Target, a Cro/Cl family transcriptional regulator from Turicimonas muris (possibly one domain of it): MLLKEFASVSGKGFGMRLARALNVTPGIAYRWINGEKPTIQRCLQISMYTQNQVRCEEIRPDIDWNLISKYQKPDDSYLESKLCTPKNQI

Starting nanobody: EVQLVESGGGLVQPGGSLRLSCAASDYSFSKYVMGWYRQAPGKGREFVAAINGDDTTVYADSVKGRFTISRDNSKNTVYLQMNSLRAEDTAVYYCAAFDPEYPPKTYWGQGTQVTVSS

The site combines helical target residues, including E5, F6, V9, S10, R17 and Y49, with loop residues M1 and Q51 to Q53. The binder's V33, N52 and V58 gather around target V9, while its CDR3 reaches target F6, S10, R17, Y49, Q51 and Q53. Framework residues Y37, R45 and F47 meet target Q53, N52 and M1, respectively.

Numbering is sequential along each chain, with no antibody scheme. All structures and binding effects are computed, and none has been tested experimentally. Each step mutates the binder's parent sequence, the best design so far.

## Step 1

P100->D/K105->H, both in CDR3, sharply reduces predicted binding. In the parent sequence, P100 rests on target S10 and hydrogen-bonds through its backbone to target R17, while K105 only grazes target Q51. The variant has no reliable pose. Losing proline's rigidity may matter, but the mutations cannot be separated.

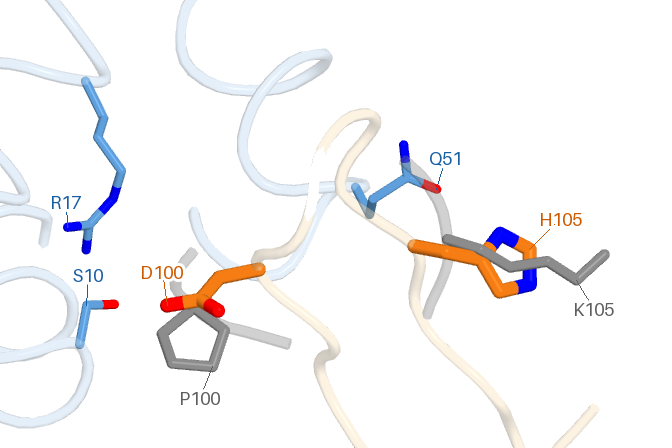
P100->D/K105->H laid onto the parent pose near target S10, R17 and Q51, with old side chains gray, new ones orange and target residues blue. Only one of the repeated predictions is pictured each time, with dashes for its possible hydrogen bonds; the text counts only contacts that most of the models share.

## Step 2

With E101->D in CDR3, predicted binding is unchanged. The side chain shortens but keeps its charge, and either acid only brushes target R17.

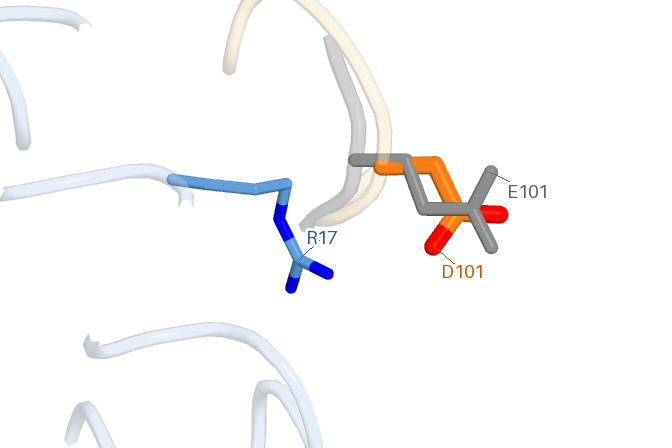
E101->D beside target R17.

## Step 3

Y59->F/P100->V, in CDR2 and CDR3, leaves the modelled interface about as good as before. Position 59 stays marginal to target E5, and binder R45 loses its hydrogen bond to the backbone of target N52. Valine keeps both of proline's contacts, with target S10 and R17, so the ring appears dispensable here.

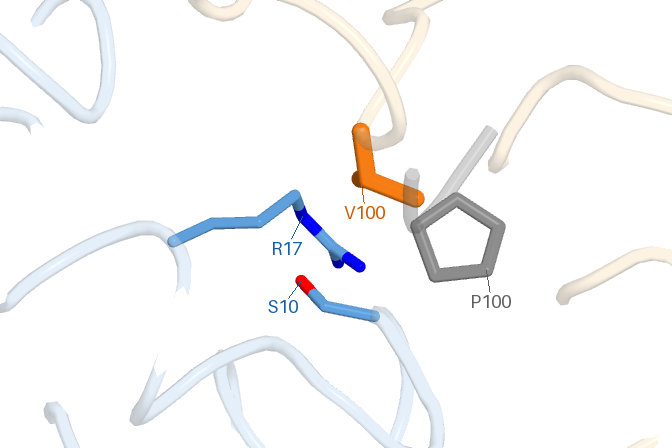
P100->V with target S10 and R17.

## Step 4

N52->Y in CDR2 makes the nanobody much less likely to bind, by the model. The asparagine lies against target V9 and hydrogen-bonds to its backbone. With tyrosine no dependable pose emerges, plausibly because the bulky ring cannot fit this close polar contact.

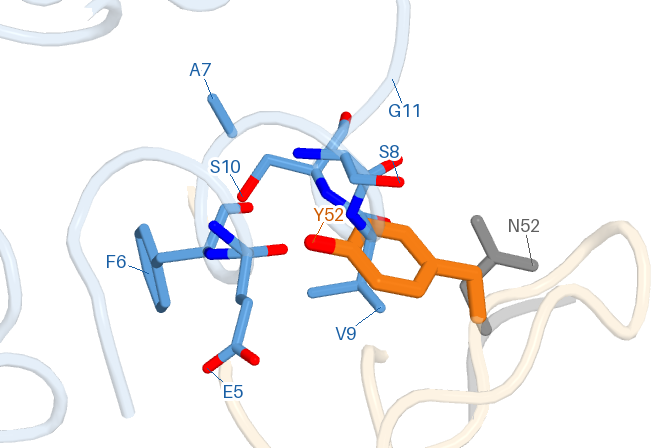
N52->Y laid onto the parent pose beside target E5 through G11.

## Step 5

The predicted effect of V33->L/P100->A, in CDR1 and CDR3, is negative. The original residues sit against target V9 and S10, respectively, and the variant's placement is uncertain. Leucine might crowd the former or alanine cover too little of the latter.

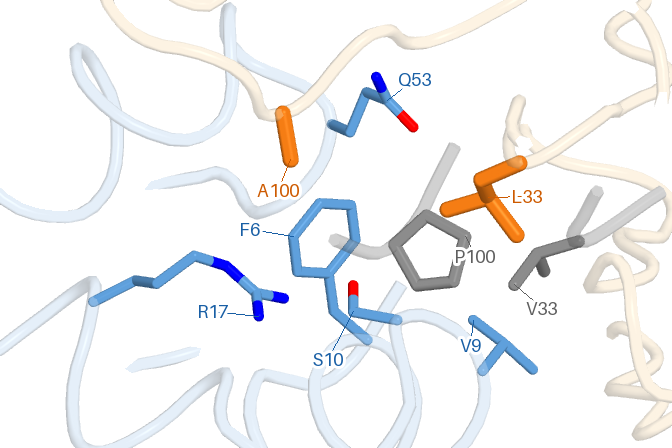
V33->L/P100->A near target V9, S10 and R17.

## Step 6

K31->R in CDR1 has a neutral predicted effect. Neither basic residue touches the target steadily. The bond from binder R45 to target N52 disappears again, at no apparent cost.

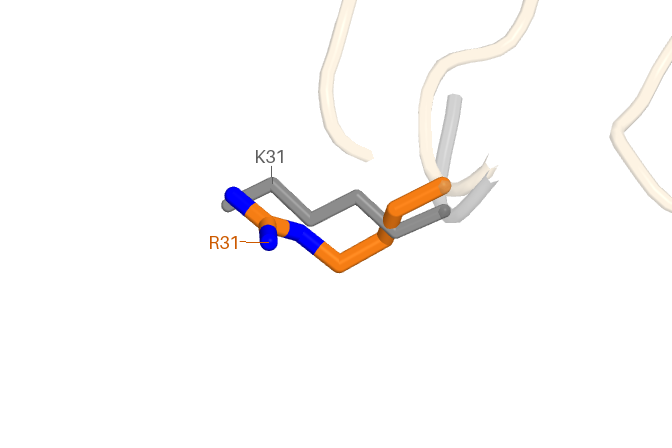
K31->R, with no target residue close enough to draw.

## Step 7

With P100->N/T106->P in CDR3, the modelled interface deteriorates. The parent's T106 lies against target Q51 and hydrogen-bonds to target Q53. Proline removes its hydroxyl and constrains the backbone, while asparagine puts a polar group at the contact with target S10. Either could explain why no convincing pose remains.

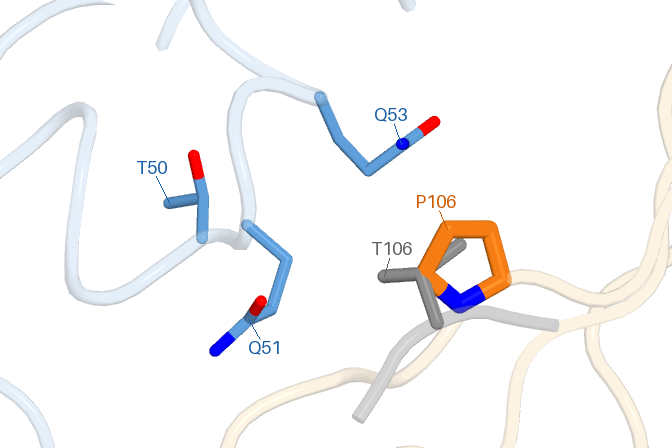
T106->P near target T50, Q51 and Q53.

## Step 8

F98->T in CDR3 leaves predicted binding essentially unchanged. Phenylalanine nestles against target F6 and Q53, whereas threonine only skims the latter. Compensation may come from binder Y102, which now meets target A21 and Y49, and from binder R45 no longer sitting near the similarly charged target R55.

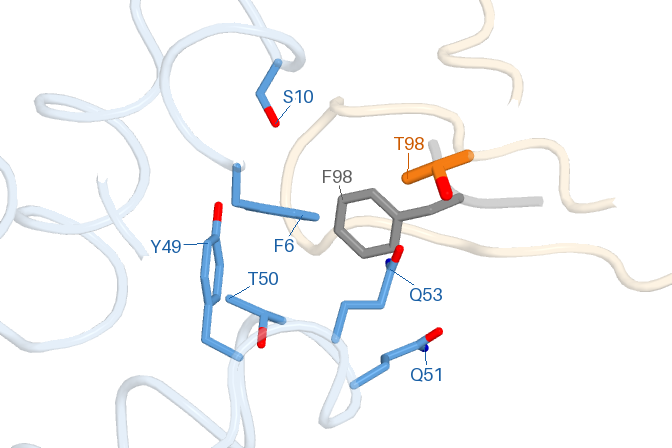
F98->T amid target F6, Y49 and Q53.

## Step 9

For F98->H/T106->R in CDR3, the predicted effect is negligible. The pose shifts: histidine retains only target F6, and arginine lies along target Q51 and Q53 without threonine's hydrogen bond. Binder R45 and P104 also lose their bonds to target N52 and Q51. Possibly offsetting this, binder E101 settles against target R17 and the like-charge pairing with target R55 disappears.

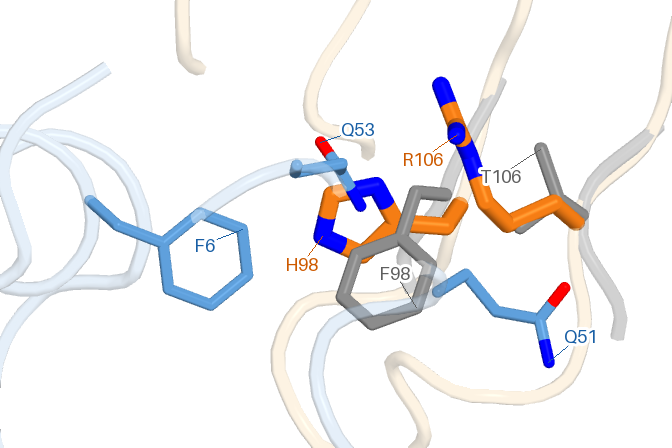
F98->H/T106->R near target F6, Q51 and Q53, with the old binder laid onto the new pose.

## Step 10

S28->T/D54->G, in CDR1 and CDR2, improves predicted binding. Neither position makes steady target contact before or after. Elsewhere, binder E101 comes to rest on target R17, and binder R45 loses both its bond to target N52 and its proximity to target R55. Those changes also occur in step 9 without a gain, so the contacts leave the benefit unexplained. Both mutations enter the parent sequence.

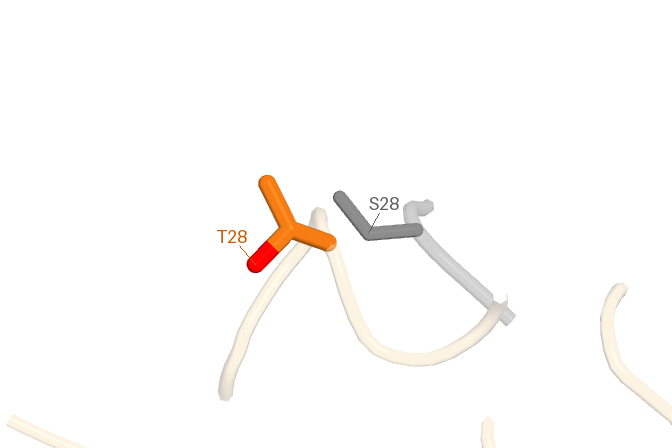
S28->T, with no target residue near enough to show.

## Step 11

E101->D in CDR3, applied to the new parent sequence, reduces predicted binding. Glutamate now lies against target R17, and aspartate replaces that packing with a salt bridge. The longer side chain's contact may be worth more than the charge pair, which would also fit the neutral step 2, where there is little contact to lose.

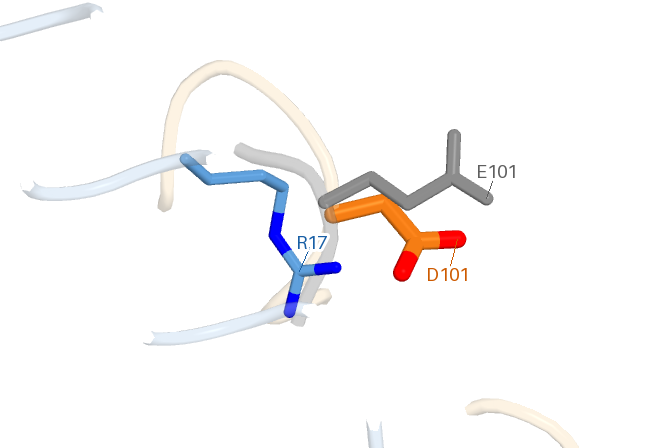
E101->D next to target R17.

## Step 12

K31->R in CDR1 makes this parent sequence less likely to bind, by the model. Neither side chain engages the target consistently, so contacts do not explain the difference from step 6.

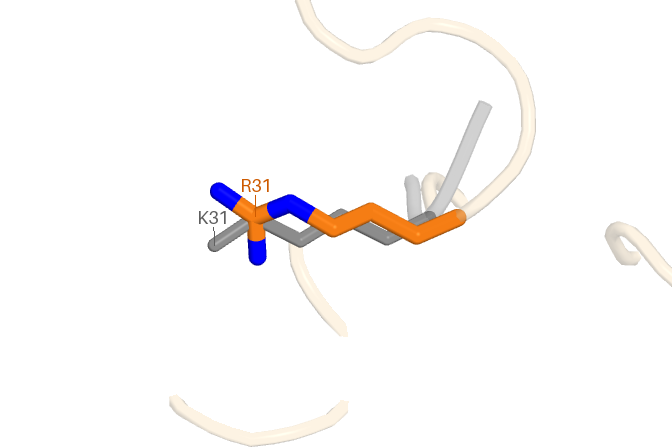
K31->R, with no target residue within drawing range.

## Step 13

With F98->L in CDR3, the modelled interface deteriorates greatly. Leucine keeps the contact with target F6 but loses target Q53, which the flat ring also covers. Threonine and histidine give up that packing harmlessly in the earlier parent, so the cost may depend on background or on compensating contacts, which leucine does not gain.

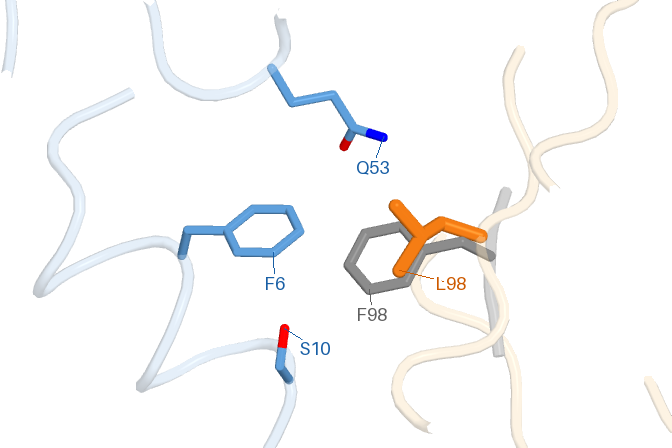
F98->L among target F6, S10 and Q53.

## Step 14

A50->L in CDR2 has a strongly negative predicted effect. Alanine hardly reaches target M1, while leucine presses on both target M1 and V9, and the pose shifts. The added bulk probably pushes the binder out of a better fit.

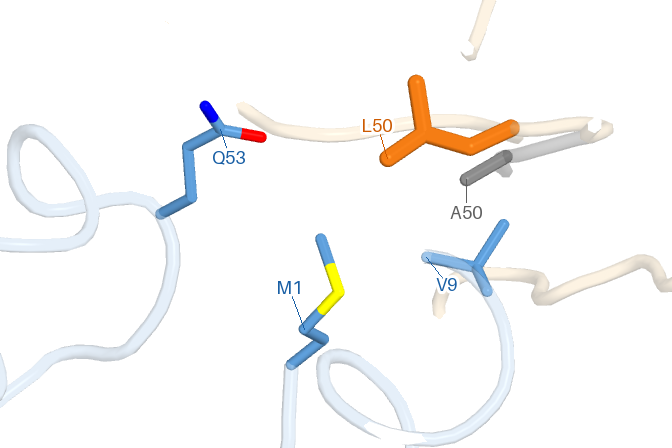
A50->L near target M1, V9 and Q53.

## Step 15

After P104->S in CDR3, the modelled interface improves. Serine preserves proline's packing on target Y49 and its backbone hydrogen bond to target Q51, and adds a backbone-to-backbone bond with target Y49. Unlike proline, it has an amide NH to donate, which plausibly helps when the loop is suitably placed. S104 joins the parent sequence.

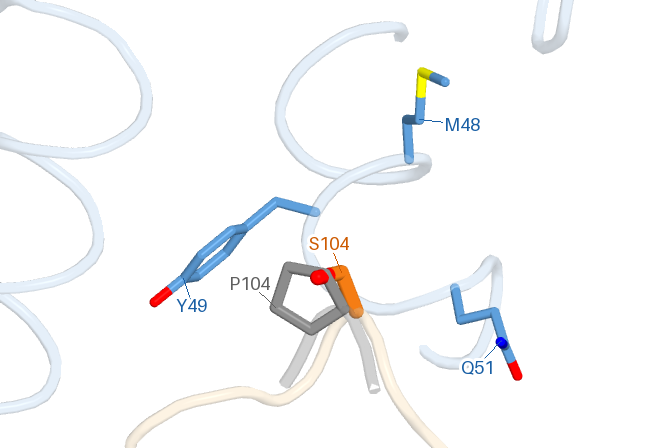
P104->S alongside target M48, Y49 and Q51.

## Step 16

Predicted binding is reduced by V33->A in CDR1. Valine sits snugly against target V9, which alanine scarcely reaches, suggesting that this hydrophobic contact needs more than a methyl group.

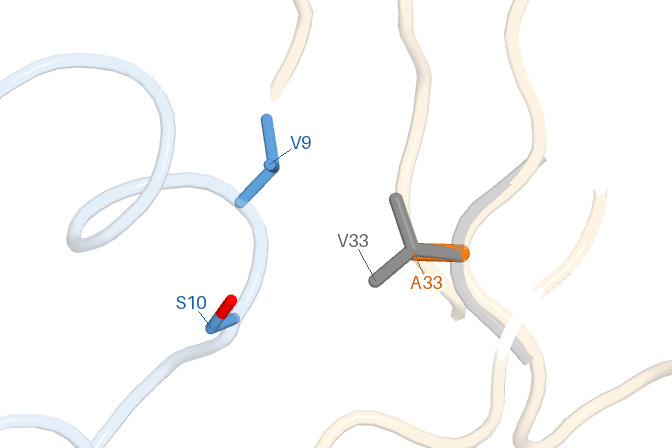
V33->A facing target V9 and S10.

## Step 17

F98->L/S104->T in CDR3 leaves the nanobody far less likely to bind, by the model. Leucine again loses target Q53. Threonine keeps the backbone bond to target Q51 but neither contact with target Y49. Binder P103 also loses its packing on target F6, and framework W108 its hydrogen bond to target Q51. F98->L alone is very costly in step 13, so threonine's share is unknown.

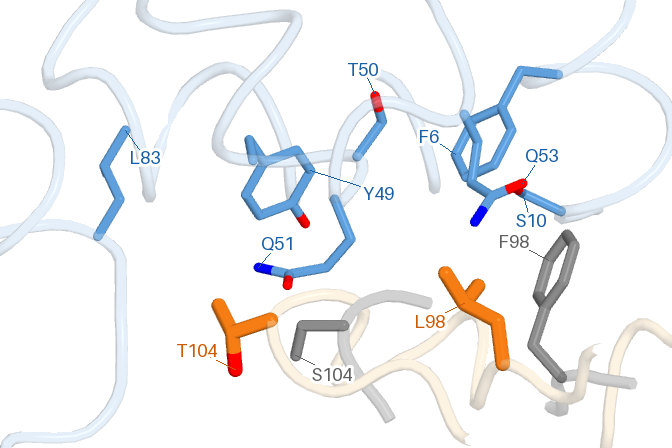
F98->L/S104->T near target F6, Y49, Q51 and Q53.

## Step 18

The predicted effect of Y59->W/P103->E, in CDR2 and CDR3, is heavily negative. Position 59 still only grazes target E5. Glutamate keeps proline's contacts with target F6 and Y49, reaches target S10 and F14, forms a salt bridge with target R17 and hydrogen-bonds to target Y49. However, binder S104 loses its backbone bond to target Y49, and W108 its bond to target Q51. Those losses, or placing a charge among aromatic rings, may outweigh the gains, though tryptophan could also contribute.

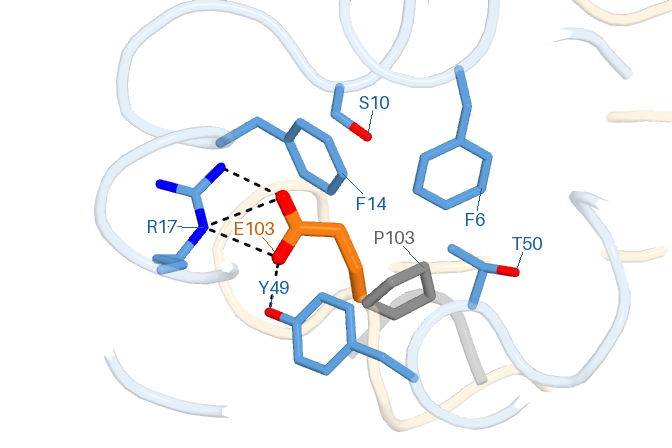
P103->E surrounded by target F6, F14, R17 and Y49.

## The resulting design

The best design overall carries S28->T/D54->G/P104->S: EVQLVESGGGLVQPGGSLRLSCAASDYTFSKYVMGWYRQAPGKGREFVAAINGGDTTVYADSVKGRFTISRDNSKNTVYLQMNSLRAEDTAVYYCAAFDPEYPSKTYWGQGTQVTVSS

Its predicted binding is greatly improved over the start, with moderate confidence in the modelled interface.

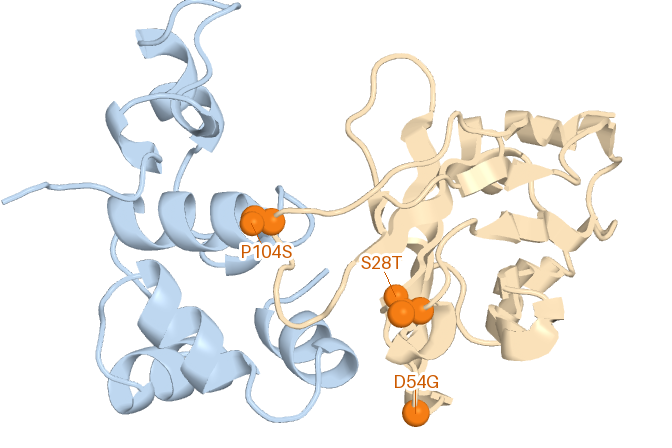
The final complex, with the target pale blue, the binder pale orange and side chains that differ from the start as orange spheres.

## What this target wants

Around target V9, the predictions favor a compact binder surface: valine at 33, asparagine at 52 for the backbone hydrogen bond, and small alanine at 50. Binder V58 and F47 complete this side against target E5, V9 and M1, though neither is varied.

In CDR3, they favor phenylalanine at 98 across target F6 and Q53, proline or valine at 100 against target S10, and glutamate over aspartate at 101. Binder P103 lies against target F6 and Y49, and serine at 104 allows backbone bonds to target Y49 and Q51. Binder Y37, T106 and W108 supply hydrogen bonds to the two target glutamines, Q51 and Q53. Away from the contacts, T28 and G54 are supported only as a pair.

The predictions argue against bulk at 50 or 52, alanine at 33, leucine at 98 and, in the later background, arginine at 31. Extra contacts or a salt bridge to target R17 are no guarantee of better predicted binding, and a mutation that is neutral in one parent sequence can be costly in another.